Engineer: The target is the Asl2047 protein from Cyanophyceae, possibly just one domain of it: MAITEFDTSLPSIRQLQNLIKQAAPVEIKLVTGDAITGRVLWQDPTCVCIADENSRQTTIWKQAIAYLQPKG

The starting binder is an antibody Fv: VH: QVELVQSGAEVKKPGESLKISCKGSGYTFTKSPIGWVRQAPGKGLEWMGEINPDDGDTEYSPSFQGQVTISADKSISTAYLQWSSLKASDTAMYYCARFRPLLGILDYWGQGTLVTVSS VL: DIALTQPASVSGSPGQSITISCTGTSSDGGDVTYISWYQQHPGKAPKLMIYEDKKRASGVSNRFSGSKSGNTASLTISGLQAEDEADYYCSSYDWIKRYGVFGGGTKLTVL

Structure prediction before any mutation:
């Protein structure tokens, strides 16, 4: 898998930047069917990290995400 | 209903060890971490650290790293705060509270355990 | 690192509204987000009043309200009553470093 540069002009990247700034709560649905609820801590070109309800930090590869939904 | 019941007050001398307890009921103990908070006499609240009782994962505030040990026994729904060698400056009220990581809050608190360390 | 600054004391008369401020700073340059407020009467454990800046905890009177503008959070108590006399602490949690921070506390006196 090639590592790509971080393109901050993309709306999806800007959405994540805003969620990270606020440590906002999200639900992430994985392509496996699993759902994870947590606060968005950081991202890089291929990953996003969330803090879950048990204080665990989980790094999720973006390719494994079916959708990301802000909780509200 | 959620309840956290702490062990009774302690009077100790410097150099002695101590382990105080916090027993949770009215919720699934392993599904929420426990936080520990110190309040020195006449002073404010200080966050000491947290523990996930399910796997024992702990994190300490920088000021308390290496100063105390936080542990839990999930089979009896109990968290612990432990000193190997007490100092006079450890005199304080110690609270346990249920921590909600998604909200970043301590929503239910124990009654507190007063620890007095004097020569 | 998060630091929260509160005034040492505030006072008000019964029936008035008062506001307690909490100003946050972070040495990492990020915003201080999601402030909670705790009430502590003498000899008692703290009680959660407000979380996520403005949401009231279950069972908390609507006389208590929270707000936040920039890095300054405010707890407002309307219709002040003698029972509101207590210490009030703001708090925030650092999800990356996994620890919380309390402000220094504000003593509310009801005259």
């Amino acid at each position: 898998m090639a590592i790509t540069e971080f393109d901050t002009s993309l709306p999806s990247i800007r959405q994540l930047q805003n969620l990270i700034k606020q440590a906002a709560p999200v639900e992430i649905k994985l392509v496996t069917g699993d759902a994870i609820t947590g606060r968005v801590l950081w991202q890089d070109p291929t990953c996003v990290c969330i803090a879950d309800e048990n204080s665990r930090q989980t790094t999720i590869w973006k390719q494994a995400i079916a959708y990301l939904q802000p909780k509200g | 209903q959620v309840e956290l019941v702490q062990s009774g007050a302690e009077v100790k001398k410097p150099g002695e060890s101590l382990k105080i307890s916090c027993k949770g009921s009215g919720y699934t103990f392993t599904k929420s971490p426990i936080g520990w908070v110190r309040q020195a006499p006449g002073k404010g609240l200080e966050w000491m650290g947290e523990i996930n009782p399910d796997d024992g994962d702990t994190e300490y505030s920088p000021s308390f790293q290496g100063q105390v040990t936080i542990s839990a026994d999930k089979s009896i729904s109990t968290a612990y705060l432990q000193w190997s060698s007490l100092k006079a400056s450890d005199t304080a009220m110690y609270y346990c509270a249920r921590f909600r990581p998604l909200l970043g809050i301590l929503d239910y608190w124990g009654q507190g355990t007063l620890v007095t360390v004097s020569s | 690192d998060i630091a929260l600054t509160q005034p040492a004391s505030v006072s008000g008369s019964p029936g008035q509204s008062i506001t307690i401020s909490c100003t946050g700073t972070s040495s990492d340059g990020g915003d201080v987000t999601y402030i909670s407020w705790y009430q502590q009467h003498p000899g008692k454990a703290p009680k959660l009043m407000i979380y996520e800046d403005k949401k009231r905890a279950s069972g908390v009177s609507n006389r208590f309200s929270g707000s936040k503008s920039g890095n300054t959070a405010s707890l407002t108590i309307s219709g002040l009553q003698a029972e509101d006399e207590a210490d009030y602490y703001c708090s925030s949690y650092d999800w990356i470093k996994r620890y919380g921070v309390f402000g220094g506390g504000t003593k509310l006196t009801v005259l």

Where does it sit?

Analyst: On a site spanning target Gln22 and Ala23, the strand carrying Arg39 and Leu41, and the stretch from Asp52 to Gln57, which includes a loop. Every structure and binding outcome here is a computational prediction, not a measurement. Binder residues are marked HC or LC, for heavy or light chain, and numbered sequentially along each. Unmarked residues are the target's.

Engineer: What happens in round one, with HC Asp55Trp and HC Leu102His?

Analyst: The modelled interaction gets far weaker. HC Asp55 originally forms a salt bridge with Arg56, while HC Leu102 rests against Gly38, Asp52 and Glu53. Losing the charge or disturbing that fit could be responsible, but the variant cannot be placed reliably. The starting design remains the incumbent.

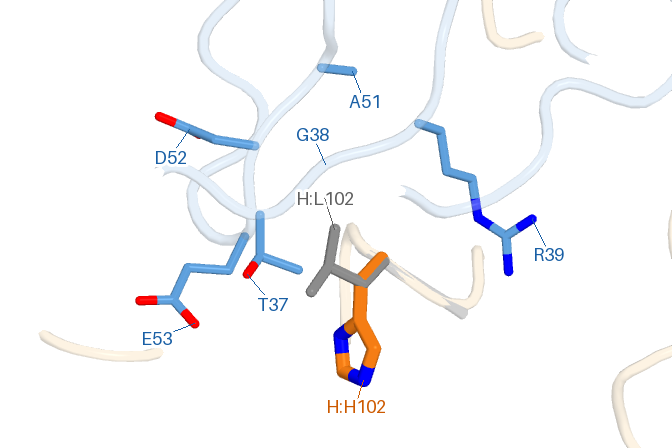
HC Leu102His is overlaid on the earlier pose, with the old side chain gray, the new one orange, and target residues including Gly38, Asp52 and Glu53 blue. Throughout, dashed lines are the polar contacts of just the one model drawn; a bond that most other predictions lack is treated as absent in the text.

Engineer: And HC Pro101Ala with LC Ile96Arg?

Analyst: Predicted affinity rises, making this the incumbent. HC Ala101 keeps proline's contacts with Glu53 and Ser55 but not Asn54. Where isoleucine lay against Leu41, LC Arg96 hydrogen-bonds to that residue's backbone, and its own backbone still bonds to Gln57. A long hydrogen-bond donor plausibly suits this spot, though either mutation could be helping.

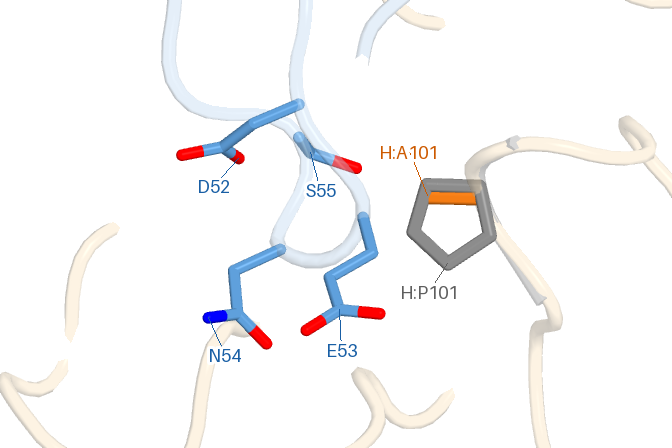
HC Pro101Ala is shown beside Glu53, Asn54 and Ser55.

Engineer: How about HC Leu102Met and LC Tyr34Leu?

Analyst: The modelled interface deteriorates, so neither is kept. Methionine preserves most of leucine's contacts, missing Thr37. LC Leu34 touches Ala23 but lacks tyrosine's hydrogen bond to the Gln22 backbone and its contact with Arg39, perhaps the costlier losses. LC Trp95 also shifts from Ala23 to Leu41.

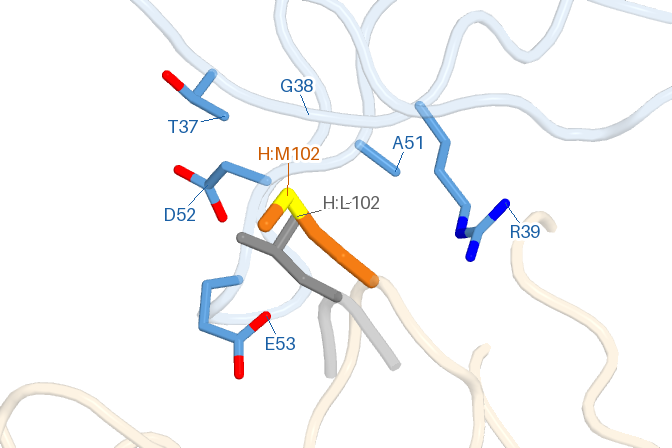
HC Leu102Met appears with Thr37, Gly38, Asp52 and Glu53.

Engineer: What do HC Ile105Val and LC Tyr99Leu do?

Analyst: The predicted effect is positive, and both carry forward. Neither position has a consistent target contact before or after, and LC Tyr34 stops leaning on Arg39. The contacts don't explain the gain.

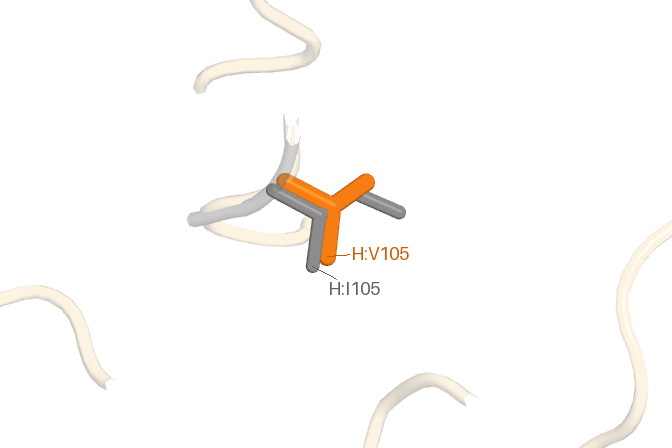
HC Ile105Val is shown with no target residue near enough to draw.

Engineer: Round five pairs LC Tyr34Ser with LC Arg96Thr.

Analyst: That variant is less likely to bind, by the model, and is dropped. Serine loses the hydrogen bond to Gln22. Threonine retains the backbone bond to Gln57 but gives up arginine's bond to Leu41 and contact with Trp42. Both replacements are polar, but probably too short to reach those partners.

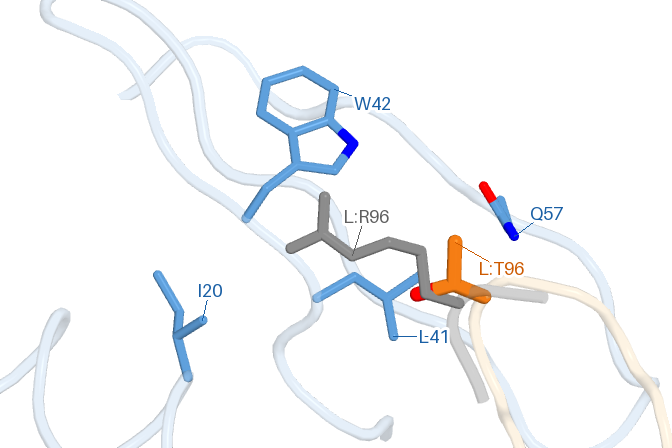
LC Arg96Thr is drawn with Ile20, Leu41, Trp42 and Gln57.

Engineer: What about HC Asp54Gln with LC Arg98Val?

Analyst: Predicted affinity falls, and the incumbent stays. In the incumbent, HC Asp54 supplies the salt bridge to Arg56, whereas neutral glutamine finds no lasting contact. LC Arg98 lies against Ser55, which the shorter valine only grazes. Either loss could matter.

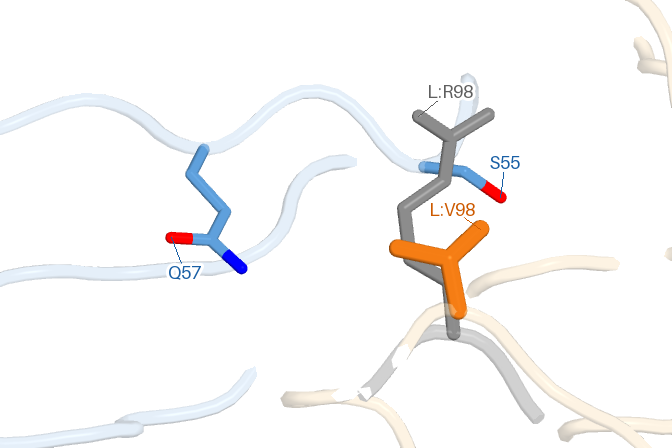
LC Arg98Val is shown near Ser55 and Gln57.

Engineer: And HC Ser32Arg with LC Thr33Tyr?

Analyst: The predicted effect is strongly negative, so both are discarded. HC Ser32 only brushes Asn54, as LC Thr33 does Gln22. Larger side chains might crowd these edges, but without a dependable pose for the variant, that is conjecture.

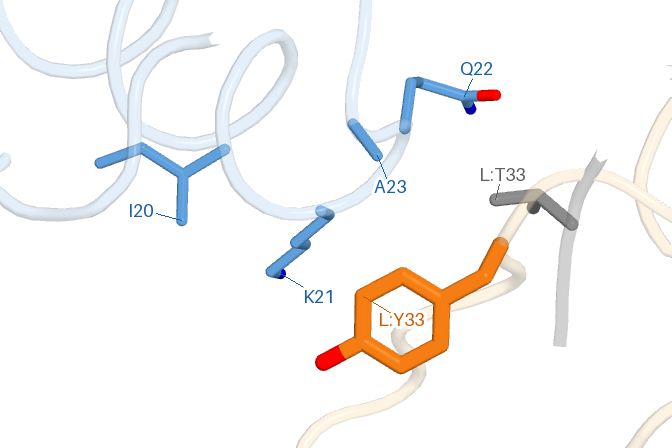
LC Thr33Tyr appears alongside Ile20, Lys21, Gln22 and Ala23.

Engineer: Round eight brings HC Asn52Gly and LC Thr33Ile.

Analyst: The modelled interaction gets stronger, and this becomes the incumbent. Glycine gives up a hydrogen bond to the Asn54 backbone, and neither new residue holds a target contact. However, LC Val32 now makes a backbone-to-backbone hydrogen bond with Lys21 and nestles against Gln22, while LC Arg96 settles onto Leu41. The benefit may be indirect, through how the loops sit.

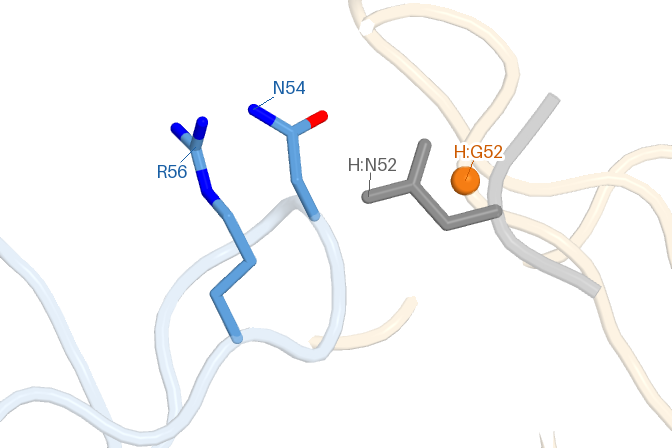
HC Asn52Gly is drawn with Asn54 and Arg56.

Engineer: What comes of HC Phe99Lys and LC Arg98Tyr?

Analyst: Predicted affinity falls sharply, leaving the incumbent in place. HC Phe99 skims Ser55, and LC Arg98 hydrogen-bonds to that residue's backbone. The variant's placement is too uncertain to read. A new charge or a rigid ring might disrupt this region.

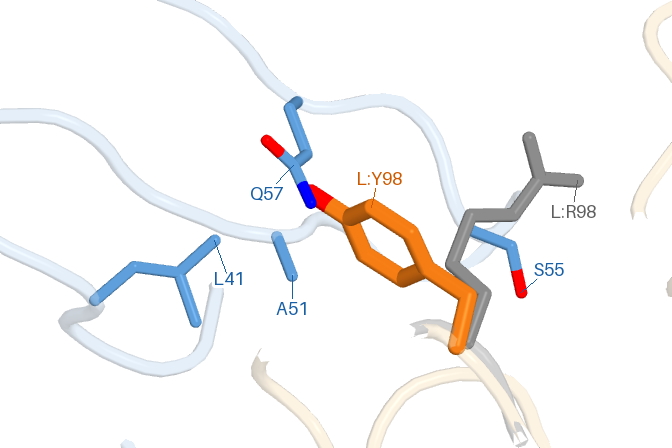
LC Arg98Tyr is overlaid on the earlier pose, with Leu41, Ala51, Ser55 and Gln57.

Engineer: And HC Asp57Asn with LC Tyr34Arg?

Analyst: The modelled interaction gets weaker, and neither stays. HC Asn57 gains a hydrogen bond to the Ser55 backbone, where aspartate merely grazed Arg56. LC Arg34 still bonds to Gln22 but puts positive charge near Arg39, which is probably repulsive. LC Val32 also loses its bond to Lys21.

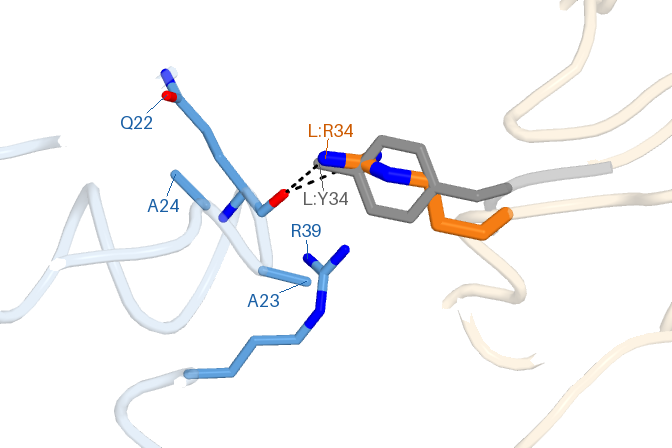
LC Tyr34Arg is shown with Gln22, Ala23 and Arg39.

Engineer: Round eleven changes two neighbours, HC Lys31Ser and HC Ser32Gln.

Analyst: The predicted effect is about neutral, so the incumbent stands. HC Ser31 turns a glancing contact into a backbone hydrogen bond with Asn54, and HC Gln32 stays peripheral. The salt bridge from HC Asp54 to Arg56 disappears, so gain and loss may cancel.

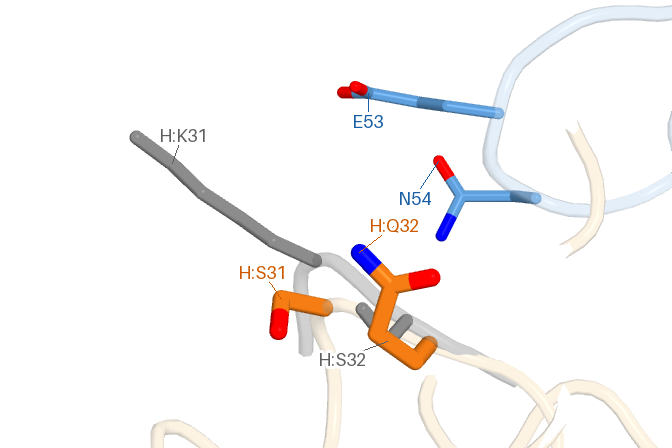
HC Lys31Ser and HC Ser32Gln appear beside Glu53 and Asn54.

Engineer: How do HC Pro33Met and LC Tyr34His fare?

Analyst: The modelled interface deteriorates, and both are dropped. Each preserves its contact, methionine with Asn54 and histidine with the Gln22 backbone. Elsewhere, HC Ala101 reaches Asn54 and LC Tyr93 bonds to Ser55, but HC Asp54 loses its salt bridge, HC Leu102 leaves Asp52, and LC Arg98 loses its bond to Ser55. Those losses may outweigh the gains.

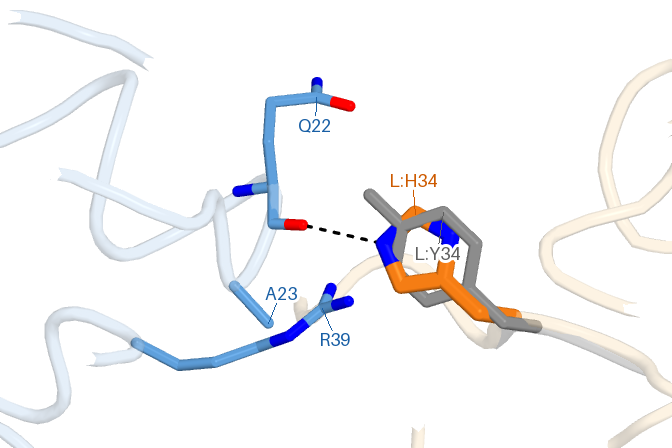
LC Tyr34His is drawn near Gln22, Ala23 and Arg39.

Engineer: What about LC Val32His with LC Arg98Gln?

Analyst: By the model, it is less likely to bind, so the incumbent holds. Glutamine maintains the hydrogen bond to the Ser55 backbone. Histidine still meets Gln22 but loses the backbone bond to Lys21. That loss is a plausible cause, though removing arginine's charge could contribute.

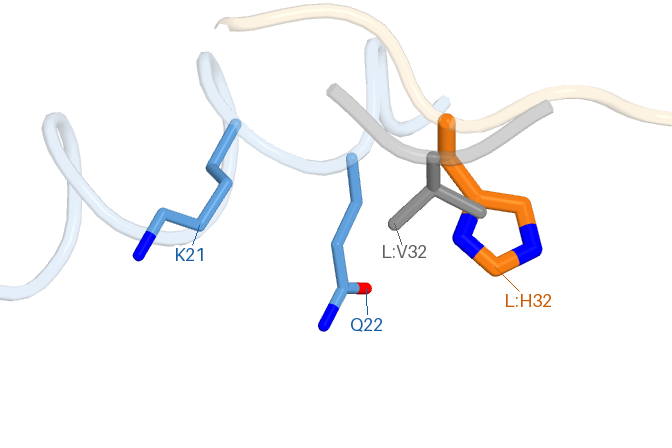
LC Val32His is shown with Lys21 and Gln22.

Engineer: And HC Lys31Asn with LC Trp95Tyr?

Analyst: The predicted effect is negative, and neither is adopted. Asparagine, like lysine, hardly reaches Glu53 and Asn54. LC Trp95 spans Ala23, Arg39 and Ala51, whereas tyrosine keeps only Arg39, adding a hydrogen bond to it. HC Leu102 also slips off Thr37. The broader ring seems to cover this patch better.

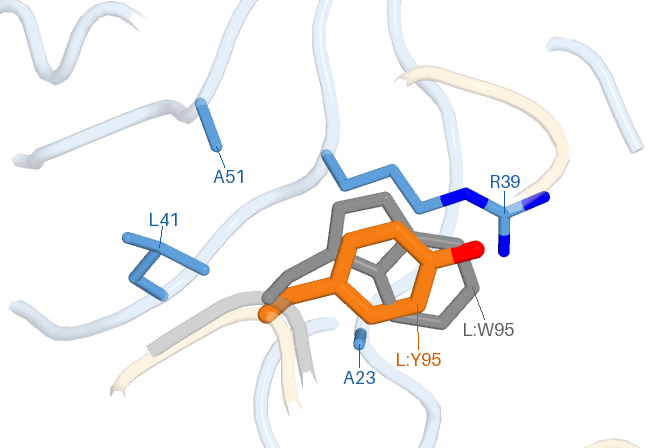
LC Trp95Tyr appears among Ala23, Arg39, Leu41 and Ala51.

Engineer: Round fifteen combines LC Val32His with LC Arg98Met.

Analyst: Predicted affinity falls, and the pair is rejected. Histidine again loses the Lys21 bond, and methionine touches Ser55 without hydrogen-bonding. LC Asp31 gains contact with Lys21, but HC Asp54 loses its salt bridge and LC Trp95 leaves Ala23. Histidine is suspect, though it never appears without a mutation at LC Arg98.

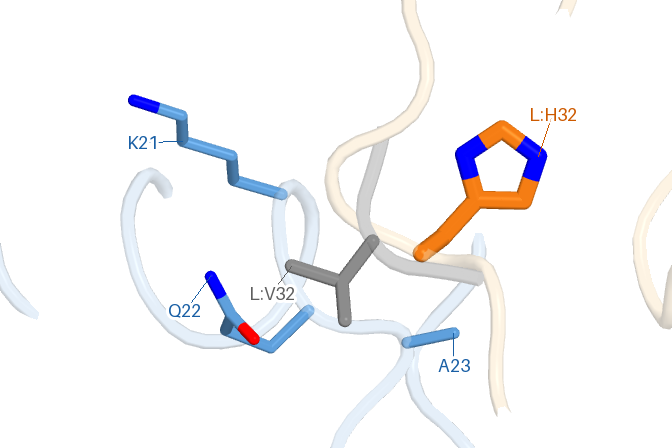
LC Val32His is drawn beside Lys21, Gln22 and Ala23.

Engineer: Which design is best overall?

Analyst: The one from round eight, carrying HC Asn52Gly, HC Pro101Ala, HC Ile105Val, LC Thr33Ile, LC Ile96Arg and LC Tyr99Leu. Its modelled interaction is far stronger than the starting design's, with moderate confidence in the interface.

Its sequence is: VH: QVELVQSGAEVKKPGESLKISCKGSGYTFTKSPIGWVRQAPGKGLEWMGEIGPDDGDTEYSPSFQGQVTISADKSISTAYLQWSSLKASDTAMYYCARFRALLGVLDYWGQGTLVTVSS VL: DIALTQPASVSGSPGQSITISCTGTSSDGGDVIYISWYQQHPGKAPKLMIYEDKKRASGVSNRFSGSKSGNTASLTISGLQAEDEADYYCSSYDWRKRLGVFGGGTKLTVL

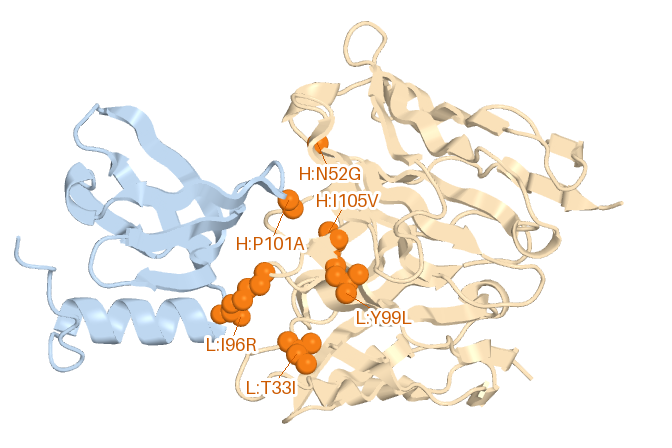
The whole complex shows the target in pale blue, the binder in pale orange, and side chains that differ from the start as orange spheres.

Engineer: So what does this target want from a binder?

Analyst: The predictions favor hydrophobic cover around the Arg39 strand: leucine at HC 102 over Thr37, Gly38, Asp52 and Glu53, and a broad aromatic at LC 95. They also favor hydrogen bonds to the target's backbone, from LC Tyr34 to Gln22, LC Arg96 to Ile20 and Leu41, LC Arg98 to Ser55, and the LC Val32 backbone to Lys21. Acidic side chains complete the interface, with LC Glu52 pairing with Arg39, HC Asp54 with Arg56, and HC Glu50 bonding to Ser55. Small residues suffice at HC 52 and HC 101.

They disfavor positive charge beside Arg39, replacing LC Tyr34 or LC Arg98, histidine at LC 32, and HC Ser32Arg together with LC Thr33Tyr. Because the mutations all come in pairs, each single-position preference remains an inference.